# Redesigning a nanobody against a clostridial DUF4911 protein

The target was a DUF4911 domain-containing protein from Clostridia.

Target sequence: MPDPFCIPVQVSPNHIDVFNKILEAYDNLALVTAVDPGQGRLVVRVTPDTRKDTLKLLQHMPFPVEIME

Starting nanobody, numbered sequentially rather than by an antibody scheme: QVQLVESGGGVVQTGDSLMLSCTVSGHTFDIKLMGWFRQTPRKQREFVAAIDTRDGSEIYGNSVKGRFTVSRDNAKNMVYLRMNSLKPEDTAVYFCAVFRLFRDSSGSLEPAPYWGQGTQVTVSS

All structures and effects on binding here are computed estimates, presumably reasonable, and none was measured.

## 1. S108R

The sequence containing S108R was predicted to bind more tightly and became the incumbent. In CDR3, Ser108 had only grazed target Lys56, and arginine found no lasting partner. The benefit may have been indirect: the binder's Glu110 gained a salt bridge to that lysine, Phe99 reached target Leu57, and Arg54 hydrogen-bonded to the backbone of target Ala25.

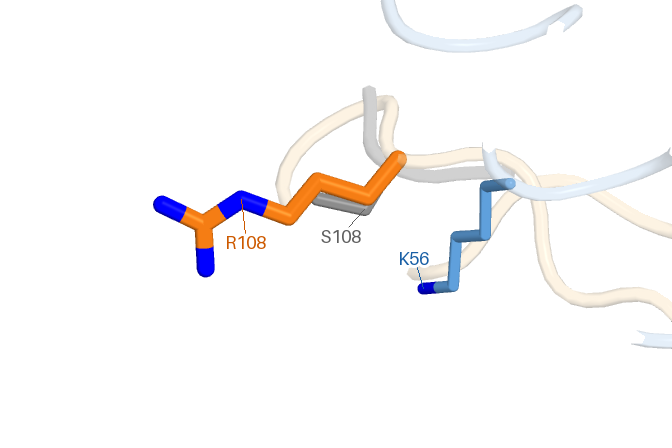
S108R beside target Lys56, with the old side chain gray, the new one orange and target residues blue. Only one of the repeated predictions is pictured each time, with dashes for its possible hydrogen bonds; the text follows the consensus of the predictions, so the two can differ.

## 2. F99V, R103T, E110D

Against the incumbent, the modelled hold of the F99V/R103T/E110D variant was far looser. Val99 kept target Ile22 and met Tyr26, but lacked phenylalanine's reach to Leu57 and Pro62. Thr103 and Asp110 lost the salt bridges to target Asp53 and Lys56, respectively. Any of these shortened CDR3 side chains could have contributed.

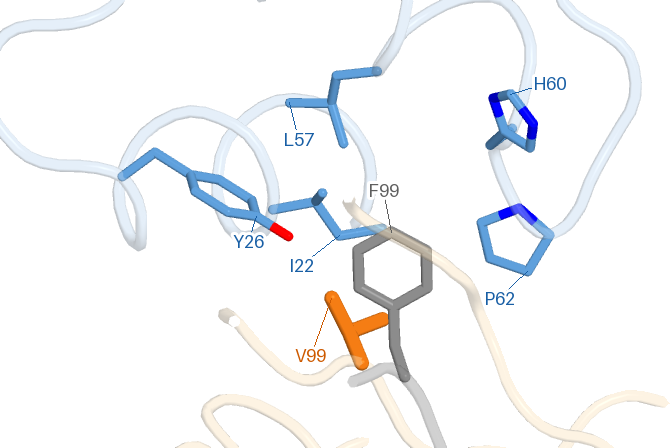
F99V with target Ile22, Tyr26, Leu57, His60 and Pro62.

## 3. R103Y

In the R103Y variant, predicted recognition of the target was poorer. Arg103 had formed a salt bridge with target Asp53, whereas tyrosine merely brushed it and Leu29. This acidic spot apparently preferred a long, positively charged partner to an aromatic ring.

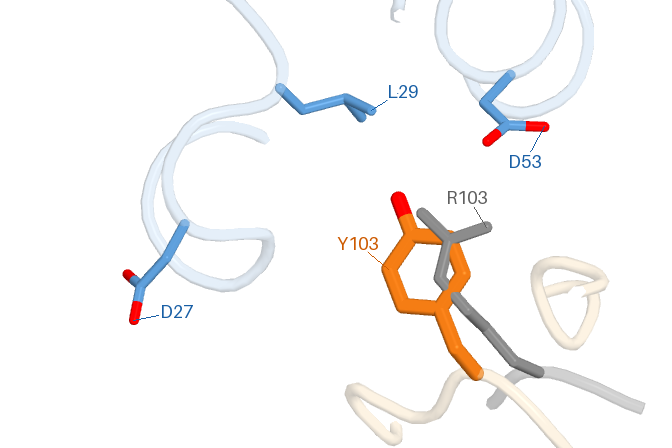
R103Y near target Asp27, Leu29 and Asp53.

## 4. F99D, L109G

With F99D and L109G, computed binding was much weaker than the incumbent's. Asp99 abandoned the nonpolar patch of target Ile22, Leu57 and Pro62, where a carboxylate would be costly to bury. Gly109 lost leucine's packing against target Asp53 and its backbone hydrogen bond to Lys56.

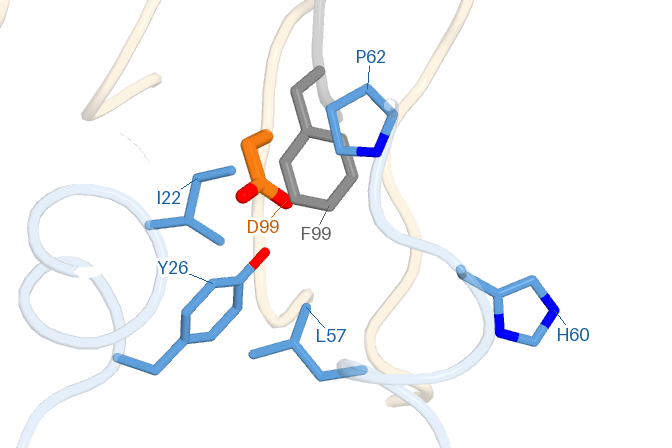
F99D among target Ile22, Tyr26, Leu57, His60 and Pro62.

## 5. L109Y

L109Y made the nanobody a far poorer predicted binder. Tyrosine spread across target Tyr26, Leu29 and Asp53, but the backbone hydrogen bond to Lys56 disappeared. The binder's Arg103 also lost its salt bridge to target Asp53, which paired with binder Arg108 instead. The larger ring seemed to have rearranged CDR3's polar contacts.

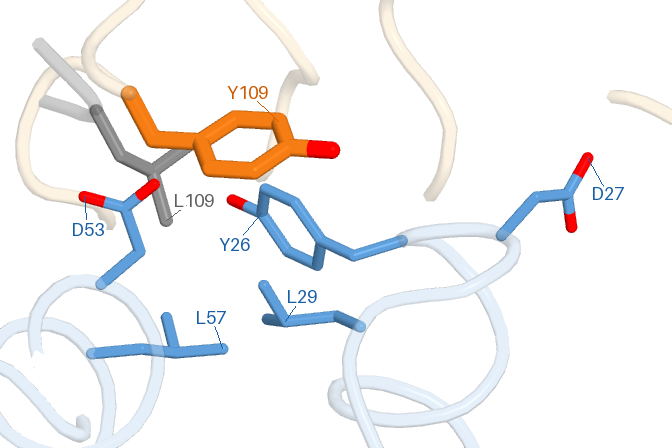
L109Y with target Tyr26, Asp27, Leu29, Asp53 and Leu57.

## 6. D55E, R103K

The sequence carrying D55E and R103K was expected to bind more loosely. Both changes conserved charge, yet Glu55 in CDR2 lost the salt bridge to target Lys21, and Lys103 lost the one to target Asp53. These pairs probably depended on side-chain length and shape as well.

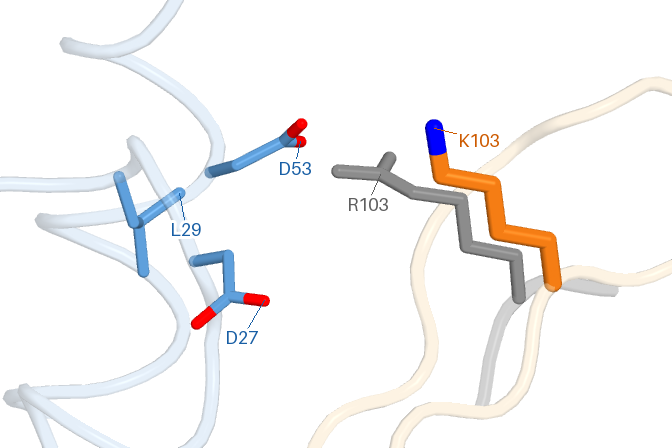
R103K near target Asp27, Leu29 and Asp53.

## 7. D30G, R108E, E110Q

The D30G/R108E/E110Q variant had a firmer predicted hold and became the incumbent. Glu108 formed salt bridges with Lys52 and Lys56 on a target helix, while Gln110 gave up its predecessor's bridge to Lys56. Position 30 in CDR1 made no stable contact either way. Moving the acid to where it reached both lysines plausibly helped, although that change was not isolated.

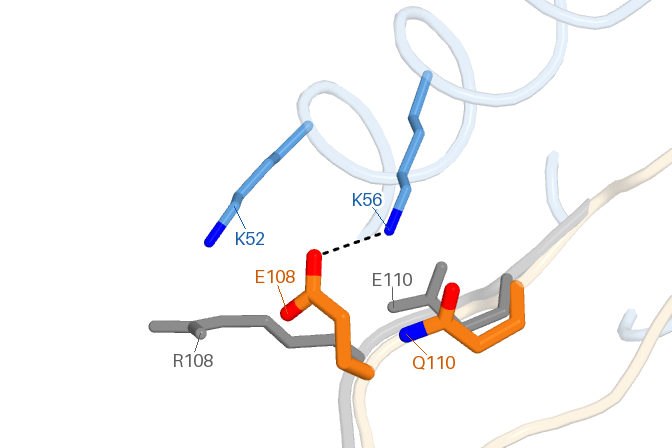
R108E and E110Q beside target Lys52 and Lys56.

## 8. D55E, L101F, P113K

With D55E, L101F and P113K, modelled recognition was far poorer. In CDR3, Phe101 added target Ala25 to its Tyr26 contact, and Lys113 added target Met61 to Pro62. However, target Lys21 lost its salt bridge from binder position 55, its hydrogen bond from Ser57 and its packing with Leu33. That erosion may have outweighed the additions.

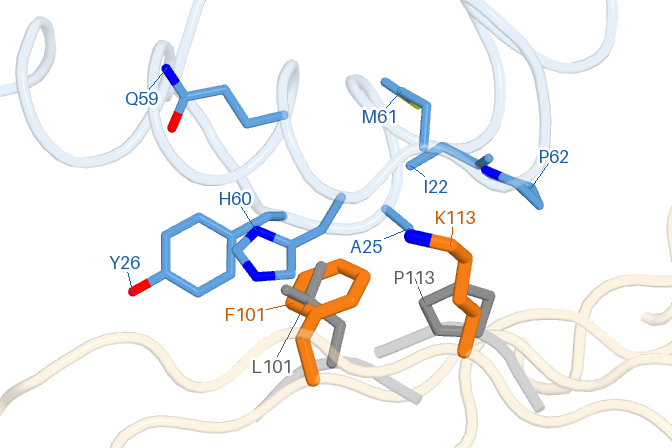
P113K and L101F with target Ile22, Ala25, Tyr26, His60, Met61 and Pro62.

## 9. D55Y, L109Y, P111N

Predicted binding of the D55Y/L109Y/P111N variant fell well below the incumbent's. Tyr55 could not replace the salt bridge to target Lys21, and Tyr109 lost the backbone hydrogen bond to target Lys56. Pro111 had rested against target Lys56, Leu57 and His60, but the polar, more flexible asparagine held none of them.

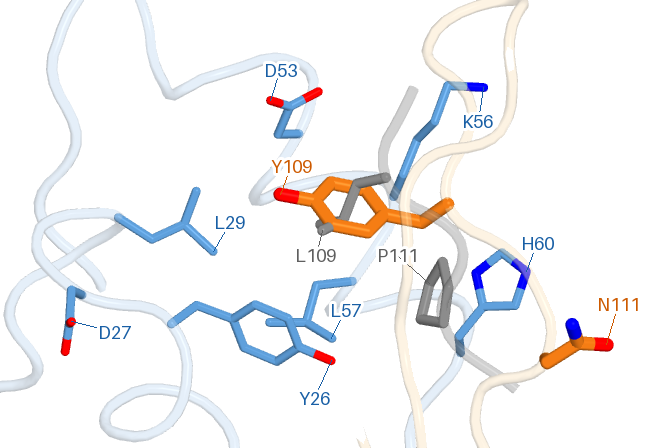
L109Y and P111N with target Tyr26, Leu29, Asp53, Lys56, Leu57 and His60.

## 10. L109Y, P113W

Together, L109Y and P113W gave a roughly equivalent predicted binder, so the incumbent stayed. This time Tyr109 kept the backbone bond to target Lys56 and leaned on Tyr26. Where proline had touched only target Pro62, Trp113 also reached Ile22 and hydrogen-bonded to the His60 backbone. Tryptophan may have offset a cost of tyrosine, though the background had changed since L109Y was tried alone.

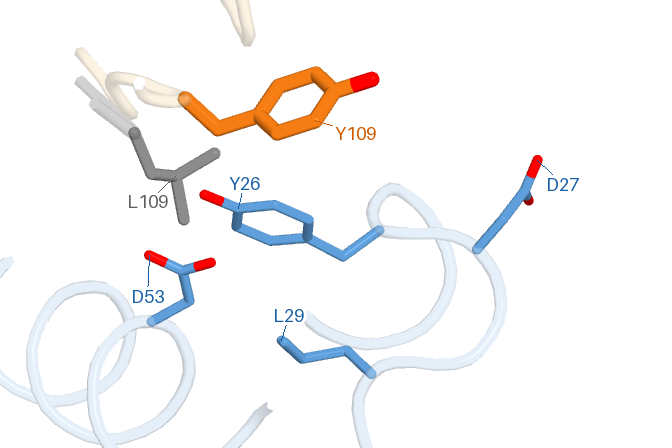
L109Y near target Tyr26, Asp27, Leu29 and Asp53.

## 11. L33H, R103L, P111V

The sequence containing L33H, R103L and P111V was predicted to bind far more loosely. No reliable arrangement of the complex emerged, so the new contacts could not be read. Previously, Leu33 in CDR1 had lain against target Lys21 and Ile22, Arg103 had bridged to target Asp27 and Asp53, and Pro111 had covered target Lys56, Leu57 and His60.

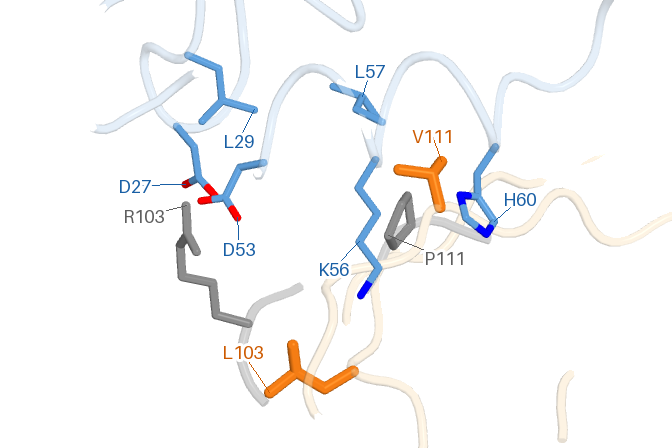
P111V and R103L, laid onto the earlier design's pose, near target Asp27, Asp53, Lys56, Leu57 and His60.

## 12. G30D, F102Y, E108S

The computed hold of the G30D/F102Y/E108S variant was looser than the incumbent's. Position 30 remained disengaged, and Tyr102 only skimmed target Tyr26, where phenylalanine had made no lasting contact. The likeliest cost was at Ser108, too short and uncharged to keep the salt bridges to target Lys52 and Lys56.

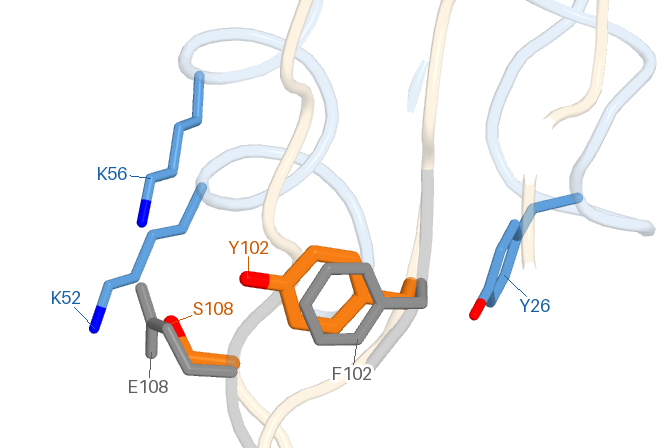
E108S and F102Y with target Tyr26, Lys52 and Lys56.

## 13. L101I, L109F

In the L101I/L109F variant, predicted recognition was poorer. Ile101 met target Tyr26 as leucine had. Phe109 retained its contacts with target Asp53 and Lys56 and added Tyr26 and Leu29. With no interaction evidently lost, the contacts did not explain the decline.

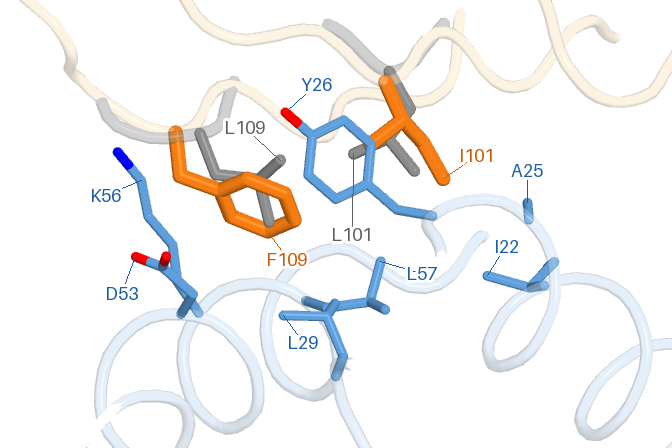
L109F and L101I with target Ala25, Tyr26, Leu29, Asp53, Lys56 and Leu57.

## 14. R54S, L109S

With R54S and L109S, modelled binding was much weaker than the incumbent's. Arg54 in CDR2 had hydrogen-bonded to the target's Ala25 backbone and lain against Tyr26, and serine did neither. Ser109 still touched target Asp53 but lost the backbone bond to Lys56, suggesting that leucine's side chain helped position the main chain.

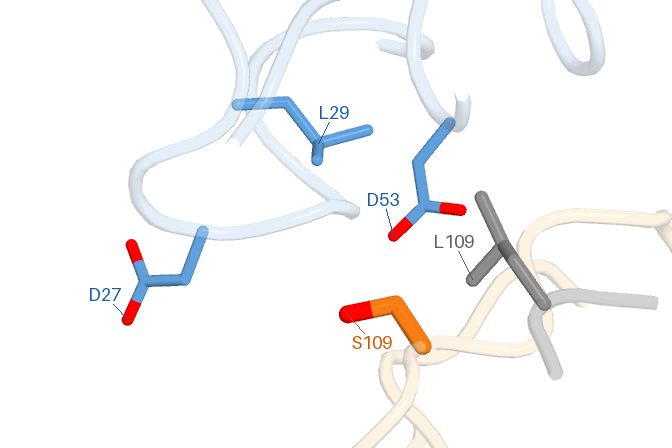
L109S near target Asp27, Leu29 and Asp53.

## 15. K32V, L33M, D52K

K32V, L33M and D52K made a far poorer predicted binder. In CDR1, Val32 touched target Ala25 and Tyr26 but lost a backbone hydrogen bond to the latter, while Met33 preserved leucine's contacts. In CDR2, Lys52 paired with target Glu24, and target Lys21 lost its salt bridges from both binder positions 52 and 55. Reversing a charge beside that lysine was probably the main liability.

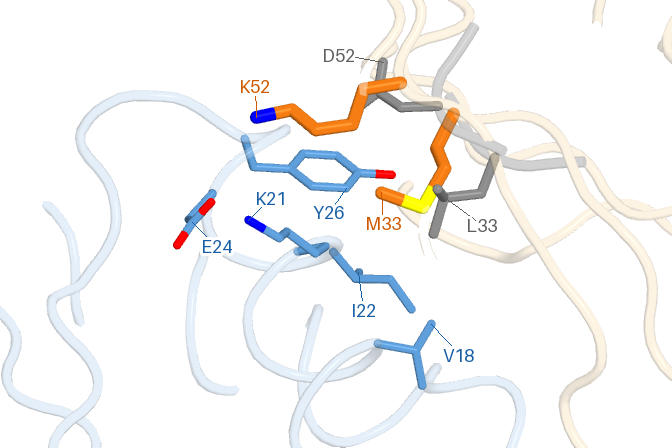
L33M and D52K with target Val18, Lys21, Ile22, Glu24 and Tyr26.

## 16. L101I, P113W

The sequence containing L101I and P113W was predicted to bind more tightly and became the incumbent. Ile101 extended beyond target Tyr26 to Ala25 and Leu57. Trp113 again spanned target Ile22 and Pro62 and hydrogen-bonded to the His60 backbone, as suits a broad nonpolar ring carrying an NH donor. Both changes had appeared without a net gain beside an aromatic residue at 109, so keeping Leu109 may have mattered.

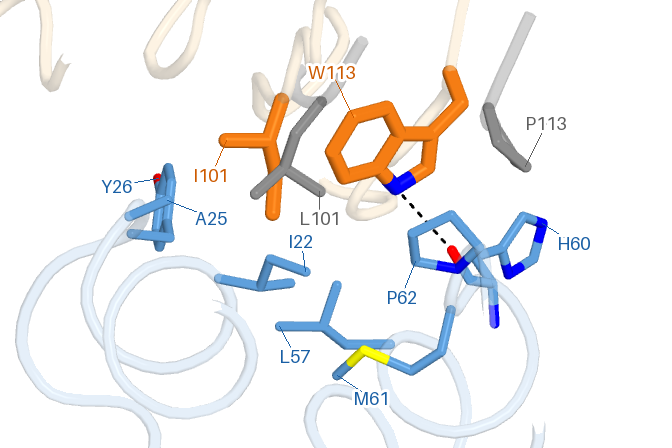
L101I and P113W with target Ile22, Ala25, Tyr26, Leu57, His60 and Pro62.

## 17. E108S, W113F

Against the new incumbent, the E108S/W113F variant's predicted hold was looser. Ser108 lost the salt bridge to target Lys56. Phe113 still covered target Ile22 and Pro62 but had no donor for the His60 backbone. Either missing polar interaction could have been responsible.

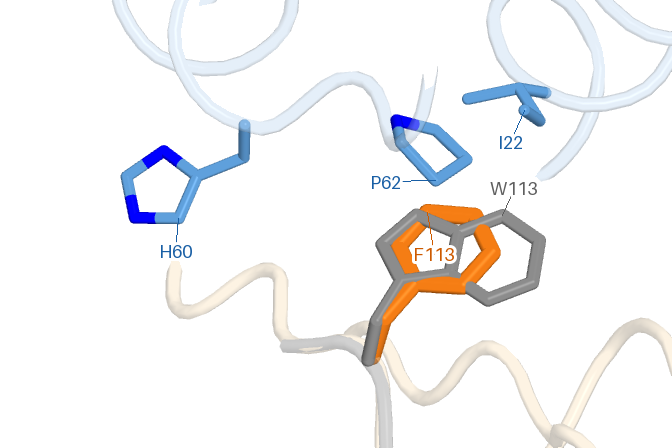
W113F with target Ile22, His60 and Pro62.

## 18. D52L, E108P

With D52L and E108P, computed recognition was poorer. Leu52 stayed against target Lys21 but could not pair with its charge, and Pro108 lost the salt bridge to target Lys56. The binder's Leu33 also slipped from target Lys21 and Ile22. Nonpolar side chains seemed inadequate substitutes for these acids.

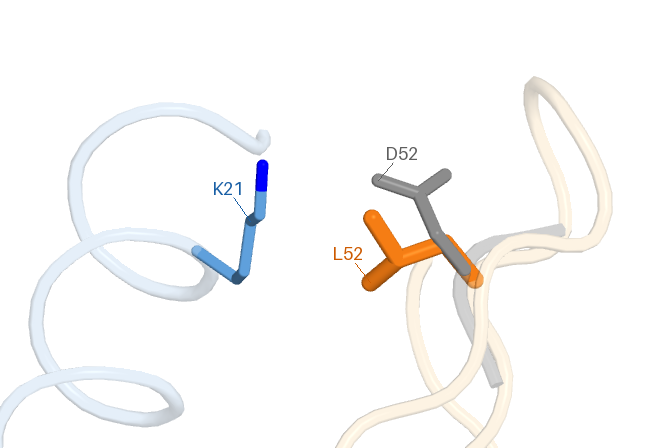
D52L beside target Lys21.

## The overall best design

Variant 16 was the best, with a confidently modelled interface and far better predicted binding than the start. It carried D30G, L101I, S108E (by way of arginine), E110Q and P113W.

Final sequence: QVQLVESGGGVVQTGDSLMLSCTVSGHTFGIKLMGWFRQTPRKQREFVAAIDTRDGSEIYGNSVKGRFTVSRDNAKNMVYLRMNSLKPEDTAVYFCAVFRIFRDSSGELQPAWYWGQGTQVTVSS

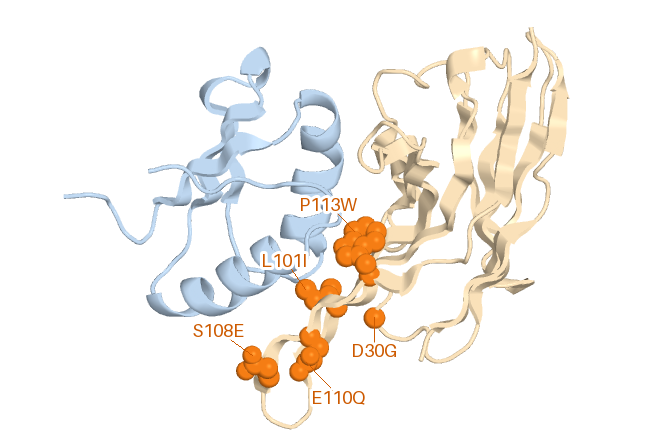
The final complex, with the target pale blue, the binder pale orange and side chains differing from the start as orange spheres.

## What this target wants from a binder

The predictions favored nonpolar cover over target Ile22, Ala25, Tyr26, Leu57, His60 and Pro62. CDR3 supplied it through Phe99, Ile101, Pro111 and Trp113, whose indole could also bond to the target backbone. The framework's Phe37 and Trp115 adjoined target Pro62, and the binder's Leu109 combined packing with a backbone bond to target Lys56.

Around this patch, the predictions favored precisely placed charges: binder Asp52 and Asp55 for target Lys21, binder Glu108 for target Lys56, and binder Arg54 and Arg103 for target Asp27 and Asp53, respectively.

They disfavored smaller or charged residues at binder position 99, small or aromatic replacements for Leu109, and disturbance of the salt bridges, even by like-charged substitutes. Most of these preferences were inferred from combined changes, and additional contacts alone did not ensure better predicted binding.